The target is a GST N-terminal domain-containing protein from Bacillota.

Target sequence, possibly one domain of the protein: MKELKLYVLQRCPFCIKVVNLIKEKGLDVEILDVNIPENQDALMRIGGKDMVPMLTVDGEPMYESSDIIKWLKENY

Starting nanobody, numbered sequentially along the chain: EVQLVESGGGLVQPGRSLTLSCAASGFISSNDAVGWYRQAPGKQRELVAAIQLSETEYADSVKGRFTISRDNAKNSIYLQMNSLRPEDTALYYCAAWPSRTPLDYWGQGTQVTVSS

Predicted structure:
């Protein structure tokens, strides 16, 4: 089972789109609010871009809500 | 730290066009999501359009009629509104969600009224 983490800003429209898919599919994804400093630091360290949403799949970063949604649909 | 100022609203007849502009002051990177919401009287504020890098999102009710665009050199966001209908009447807000800050940012809004 893959470890899934999604780094978000709660009110960002592109983050909301991904979160809605996660809820619809009942996926076990940890949601990490980048307003929390530790999560902001992790966003930059892991992904290298100051951009949300970012999904990590077993620690590997993926950006852009459309790519994240495509991956989630293909794998779950 | 970020200020958003909308312009371009007004009273127009159905079927006509308007372009809304949003001038941003302060730092907003191309990685940050920016967009337009609207609120009609007695209704909740709803997303109209958003853009992040090359990715766009539109409400179903405006697809094919409205186009969001962004000019990073001018730090400006635009909403081209074609084939306007009375149900597009609302206060239109420019908004931004920079990842570096706990706040989303909103302009004061520009009124669009579509009526005969």
């Amino acid at each position: 089972m893959k470890e899934l983490k999604l780094y978000v800003l709660q009110r960002c429209p592109f983050c909301i789109k991904v979160v809605n898919l996660i809820k619809e599919k009942g996926l076990d994804v940890e949601i990490l609010d980048v307003n929390i400093p530790e999560n902001q630091d992790a966003l930059m360290r892991i992904g290298g871009k100051d951009m949300v949403p970012m999904l990590t799949v077993d620690g590997e970063p993926m950006y852009e809500s459309s790519d994240i949604i495509k991956w989630l649909k293909e794998n779950y | 730290e970020v200020q958003l100022v909308e312009s371009g609203g007004g009273l127009v007849q159905p079927g006509r066009s308007l372009t809304l502009s949003c001038a941003a002051s302060g730092f907003i990177s191309s990685n940050d999501a920016v967009g337009w919401y609207r609120q009609a009287p007695g209704k909740q504020r709803e997303l109209v359009a958003a853009i992040q890098l090359s990715e766009t999102e539109y409400a179903d009710s405006v697809k094919g009629r409205f186009t969001i665009s962004r000019d990073n050199a001018k730090n400006s966001i635009y909403l081209q509104m074609n084939s306007l209908r009375p149900e597009d009447t609302a206060l239109y807000y420019c908004a931004a969600w920079p990842s570096r800050t706990p706040l989303d940012y909103w302009g004061q809004g520009t009124q669009v009224t579509v009526s005969s």

All structures and outcomes here are computed predictions, and real binding may differ.

The first mutant changes P to Y at position 102, in the binder's CDR3, and ranks about level with the starting design. Proline only grazes the target's N35, whereas tyrosine rests against it. The fuller contact brings no evident advantage, so proline stays.

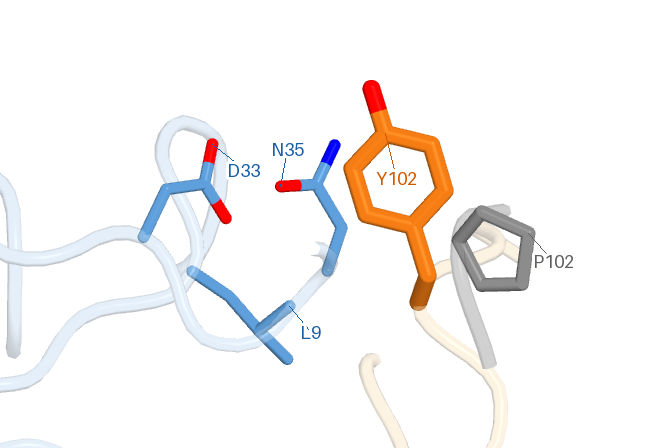
P to Y at position 102, with the old side chain in gray, the new one in orange and target residues L9, D33 and N35 in blue. Throughout, dashed lines are the polar contacts of just the one model drawn; some don't hold up in repeat predictions, and the text doesn't count them.

With S to T at position 99, also in CDR3, the modelled interface improves. Serine contacts only the target's D50, hydrogen bonding to its side chain and backbone. Threonine gives up the side-chain bond, keeps the other, and extends its packing to the target's M51 and V52. The binder's backbone at positions 99 and 100 also gains hydrogen bonds to the target's Q40. The added methyl group probably fills a small nonpolar space and helps seat the loop. This mutation is carried forward.

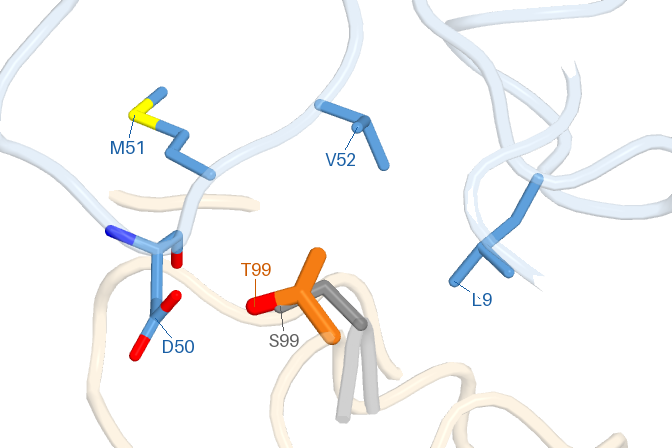
S to T at position 99, beside target residues L9, D50, M51 and V52.

Changing E to I at position 57, in CDR2, gives a mutant that scores above the best design so far. Glutamate lies against the target's F14 and forms a salt bridge with its K17. Isoleucine loses the charge pairing but packs against both residues and the neighbouring P13. A branched hydrocarbon plausibly suits these two rings and the lysine's aliphatic stem better than a carboxylate does. I57 is kept alongside T99.

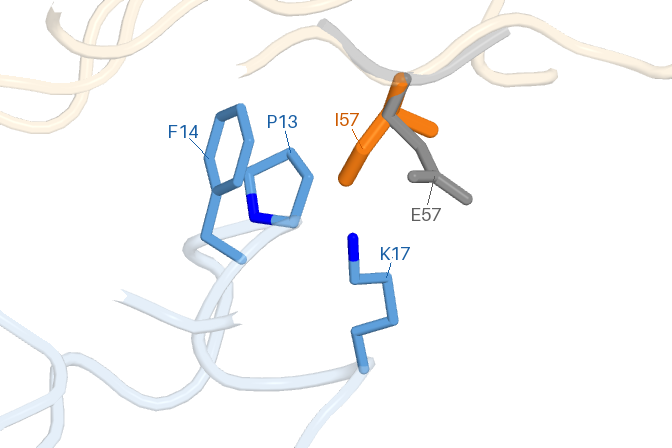
E to I at position 57, with target residues P13, F14 and K17.

A double mutant in CDR2, A to R at position 50 and I to Y at position 51, ranks far worse than the best design so far. The binder's A50 sits against the target's P13 and F14, while its I51 only skims F14. The mutant cannot be placed reliably on the target, so its contacts are unknown. Arginine may overcrowd the space that alanine occupies, but the two effects cannot be separated. Neither mutation is kept.

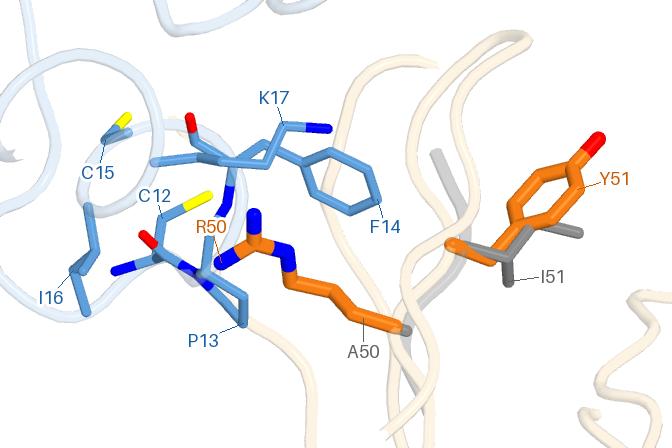
A to R at position 50 and I to Y at position 51, laid onto the earlier design's pose, with target residues C12 through K17.

In CDR1, A to T at position 33 underperforms in silico. Alanine touches the target's F14, and threonine reaches its C12 and P13 as well. The wider contact does not explain the loss, although a branched, partly polar side chain may fit poorly so close to this nonpolar patch. Alanine remains.

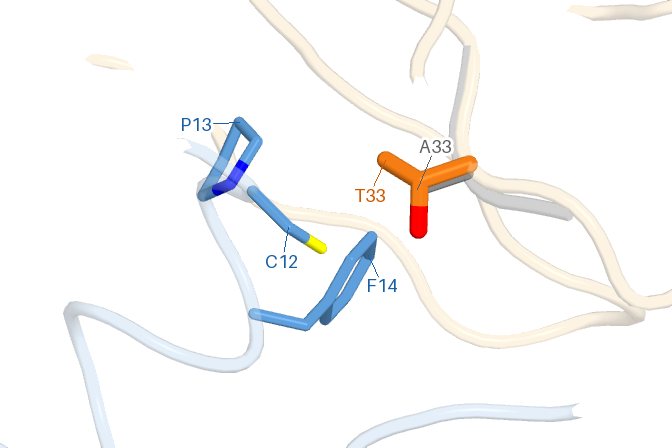
A to T at position 33, facing target residues C12, P13 and F14.

The mutation P to G at position 102 leaves the ranking essentially unchanged. Proline, which in the best design so far packs against the target's N35, gives way to a backbone hydrogen bond with that residue. Meanwhile the binder's T99 loses its bond to target Q40, and the binder's D104 stops packing against target R11. Gains and losses may cancel, and proline is retained.

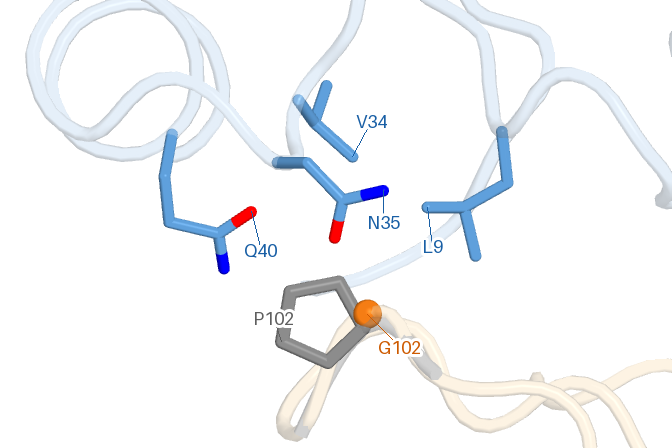
P to G at position 102, near target residues L9, V34, N35 and Q40.

When Q to Y at position 52 in CDR2 is combined with W to V at position 97 in CDR3, the mutant scores far below the best design so far. The original glutamine lies against the target's F14 and M51 and hydrogen bonds to the backbone of its V52. The tryptophan covers the target's R11, C12 and P13 and bonds to the R11 backbone. No dependable arrangement of the mutant complex emerges. Extra bulk at position 52, lost coverage at 97 or both could be responsible, and the pair is dropped.

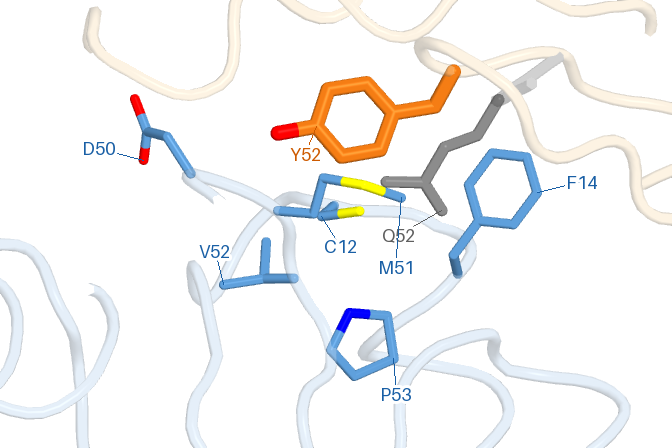
Q to Y at position 52, among target residues C12, F14, D50, M51, V52 and P53.

Two CDR3 mutations, W to L at position 97 and D to E at position 104, together rank on a par with the best design so far. Leucine still packs against the target's R11 but loses the backbone hydrogen bond and the contacts with its C12 and P13. Glutamate preserves aspartate's packing and salt bridge with R11, while the binder's P102 loses its packing against target N35. The tie suggests that tryptophan's full reach is dispensable, at least in this pairing. Neither mutation is adopted.

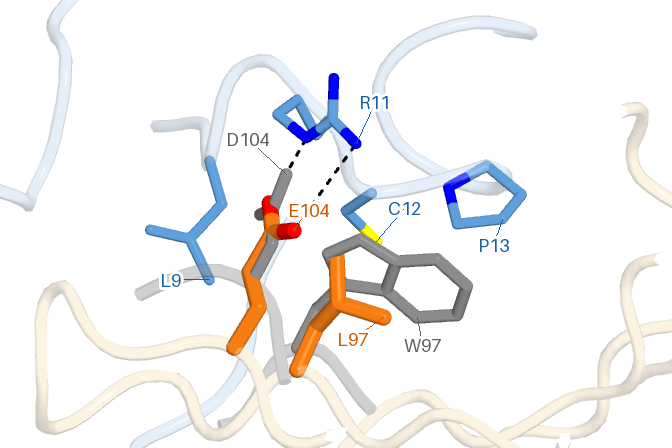
W to L at position 97 and D to E at position 104, with target residues L9, R11, C12 and P13.

The mutant with V to M at position 34 in CDR1 and L to K at position 103 in CDR3 outperforms the best design so far in silico. Binder position 34 has no consistent target contact before or after, and lysine adds only a glancing touch on the target's N35. The gains appear elsewhere: the binder's T99 now meets target L43, and the binder's P102 meets target V34 and Q40. This suggests an indirect effect on how CDR3 sits, though neither mutation can be credited alone. Both are carried forward.

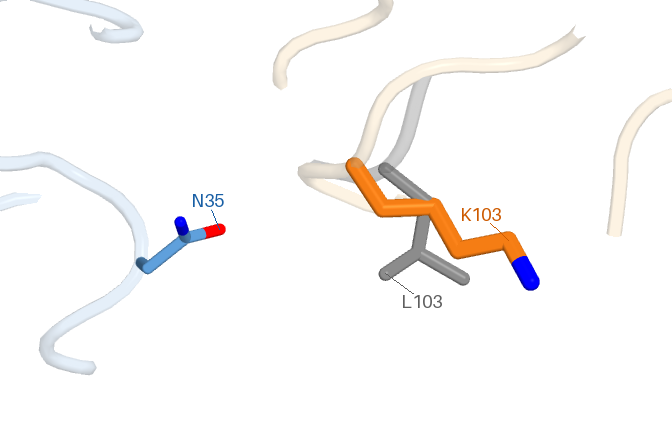
L to K at position 103, beside the target's N35.

On this new background, D to E at position 104 alone makes little difference to the ranking. Either acid packs against the target's R11 and forms a salt bridge with it, although with glutamate the binder's W97 loses its hydrogen bond to the R11 backbone. The flexible arginine seems able to accommodate either side-chain length. Aspartate stays.

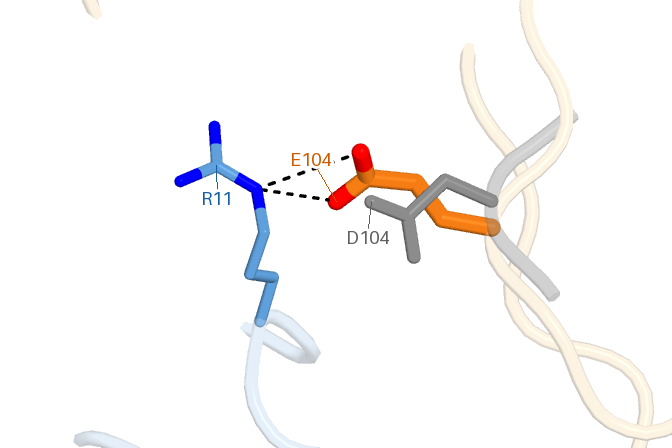
D to E at position 104, opposite the target's R11.

A mutant carrying K to S at position 103 scores about the same as the best design so far. Lysine brushes the target's N35, and serine brushes its L9 and N35. The salt bridge between binder R100 and target D50 disappears without a clear cost. Position 103 apparently needs neither length nor positive charge, but serine offers no gain and is not taken up.

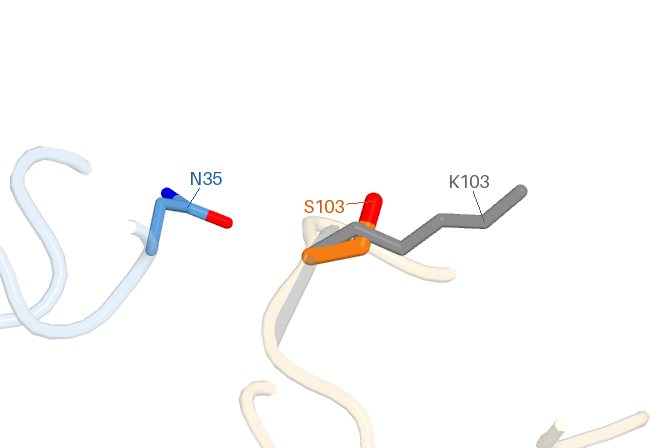
K to S at position 103, near the target's N35.

The ranking holds steady with T to M at position 56, in CDR2. Both side chains make only marginal contact with the target's F14, so methinine-like length and nonpolar surface seem to go unused here. Threonine is retained.

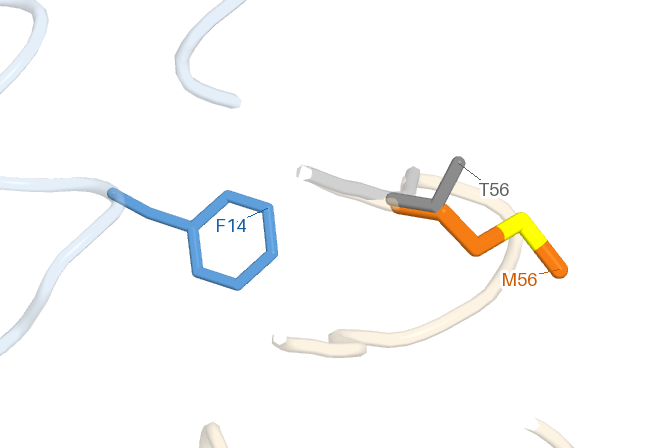
T to M at position 56, with the target's F14.

With E to I at position 55, also in CDR2, the modelled interface deteriorates. Glutamate packs against the target's F14 and S66 and hydrogen bonds to the backbones and side chains of its S65 and S66. Isoleucine keeps only the F14 contact. Backbone amides and serine hydroxyls at the start of a helix make a good site for a carboxylate, and these bonds probably outweigh any repulsion from the target's nearby E64. Glutamate remains.

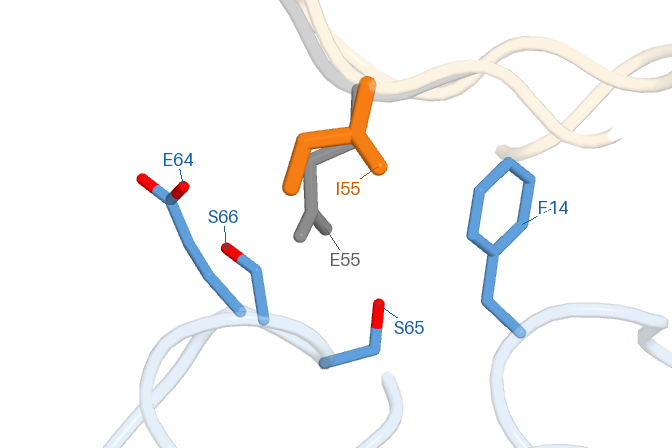
E to I at position 55, with target residues F14, E64, S65 and S66.

Pairing L to Y at position 53 in CDR2 with T to N at position 99 in CDR3 yields a mutant that ranks far worse. Leucine lies against the target's M51 and E64, whereas tyrosine scarcely reaches E64. Asparagine packs and hydrogen bonds with the target's D50 but lacks threonine's contacts with its Q40, L43, M51 and V52. The binder's R100 also loses its bond to target Q40, and the binder's P102 loses its packing against target V34 and Q40. Both loops appear less well seated, though each mutation's share is unknown. Both are discarded.

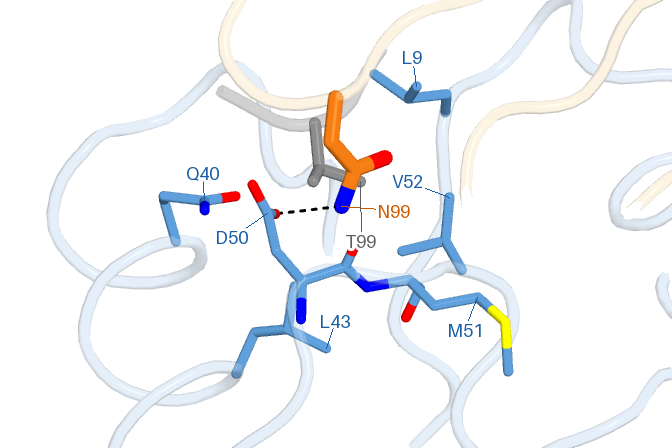
T to N at position 99, among target residues L9, Q40, L43, D50, M51 and V52.

The single mutation W to F at position 97 roughly matches the best design so far. Phenylalanine covers the target's R11, C12 and P13 as tryptophan does, but has no ring NH to donate to the R11 backbone. That hydrogen bond therefore seems to contribute little. Tryptophan stays in place.

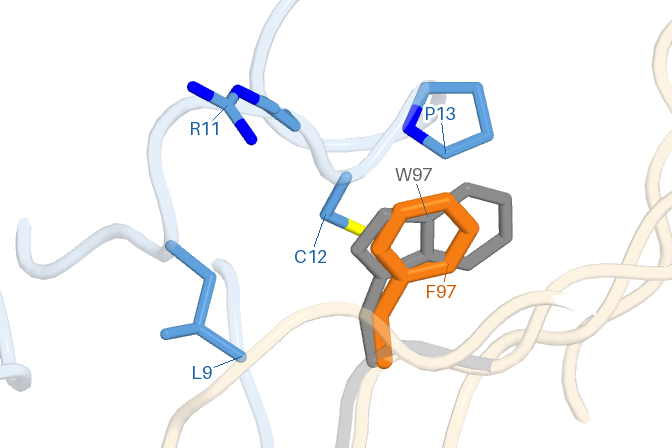
W to F at position 97, beside target residues L9, R11, C12 and P13.

For A to M at position 50, the mutant scores below the best design so far. Methionine meets the same target residues as alanine, P13 and F14, while the binder's D104 loses its packing against target R11. Taken with the earlier double mutant that had arginine here, this suggests there is little room for a long side chain. Alanine is kept.

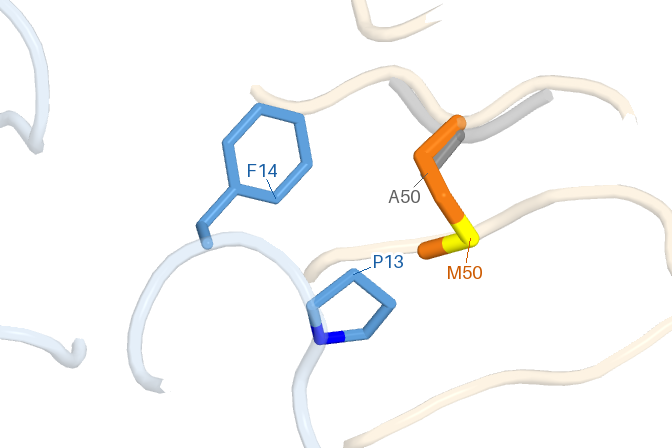
A to M at position 50, facing target residues P13 and F14.

In CDR1, N to D at position 31 has no appreciable effect on the ranking. The two similarly shaped residues both rest against the target's M51, and the added negative charge finds no partner in the model. Asparagine is retained.

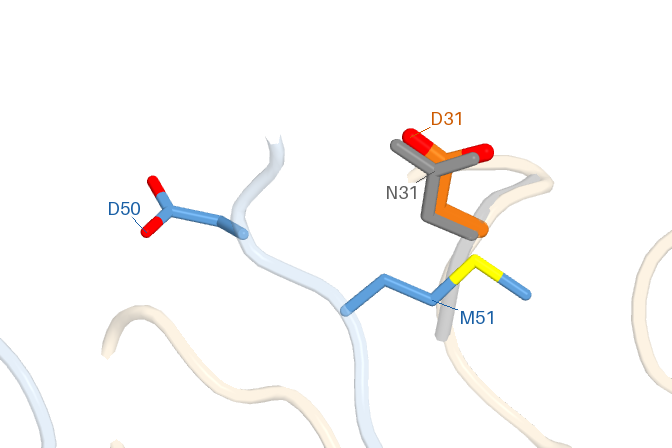
N to D at position 31, near target residues D50 and M51.

The mutant with I to W at position 57 underperforms the best design so far in silico. Tryptophan keeps isoleucine's contacts with the target's F14 and K17 but loses its P13. Over in CDR3, the binder's P102 no longer packs against target V34 and Q40. The large ring may shift the binder enough to disturb that part of the interface, and isoleucine stays.

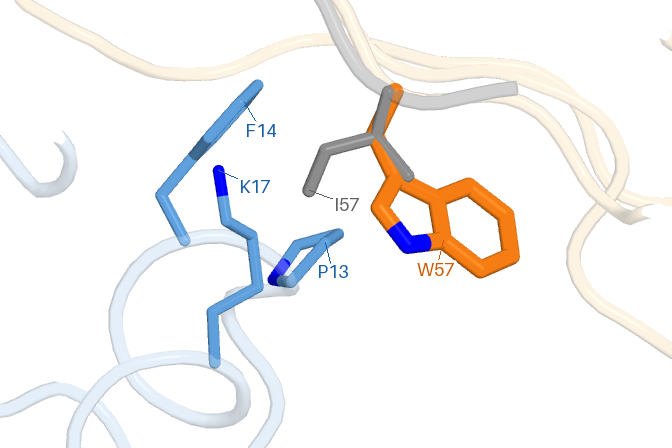
I to W at position 57, with target residues P13, F14 and K17.

Changing L to N at position 53 produces a near tie with the best design so far. Leucine's packing against the target's M51 and E64 is exchanged for a hydrogen bond to E64. The polar contact plausibly makes up for the lost packing, and the mutation is not carried forward.

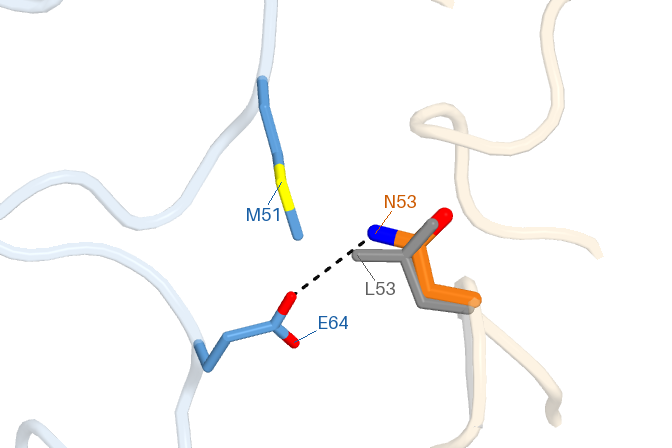
L to N at position 53, beside target residues M51 and E64.

The best design overall carries S to T at position 99, E to I at position 57, V to M at position 34 and L to K at position 103. It ranks far better than the start, and its interface is predicted with confidence.

Its sequence: EVQLVESGGGLVQPGRSLTLSCAASGFISSNDAMGWYRQAPGKQRELVAAIQLSETIYADSVKGRFTISRDNAKNSIYLQMNSLRPEDTALYYCAAWPTRTPKDYWGQGTQVTVSS

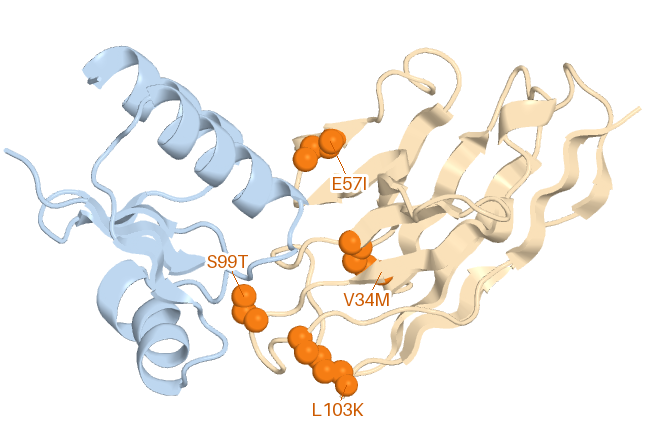
The whole final complex, with the target in pale blue, the binder in pale orange and the side chains that differ from the start as orange spheres.

The predictions favor a close, mostly nonpolar fit around the target's P13 and F14. On the binder, that means small residues at positions 33 and 50, next to the framework contact from L47, and a medium-sized hydrophobic residue at 57, where isoleucine ranks above both glutamate and tryptophan. Beside this patch, they favor keeping the binder's E55 to accept hydrogen bonds from the target's S65 and S66. The binder's Q52, which bonds to the backbone of target V52, is prudent to keep, although it is changed only as part of a pair.

In CDR3, the predictions favor threonine at 99, which combines a hydrogen bond to the backbone of target D50 with packing against target L43, M51 and V52. The binder's R100 and P102 extend this contact toward the target's Q40, and the binder's M34 and K103, as a pair, may support it indirectly. Near the target's R11, either tryptophan or phenylalanine serves at binder position 97, and either acid at 104. Binder positions 31, 56, 102 and 103 tolerate the single mutations tried, and 53 accepts asparagine.

The changes to avoid, by these predictions, are added bulk at binder positions 33 and 50, a large ring at 57 and a nonpolar replacement at 55. The steepest predicted losses come from the binder pairs R50 with Y51, Y52 with V97, and Y53 with N99, in which the responsible residue remains unresolved.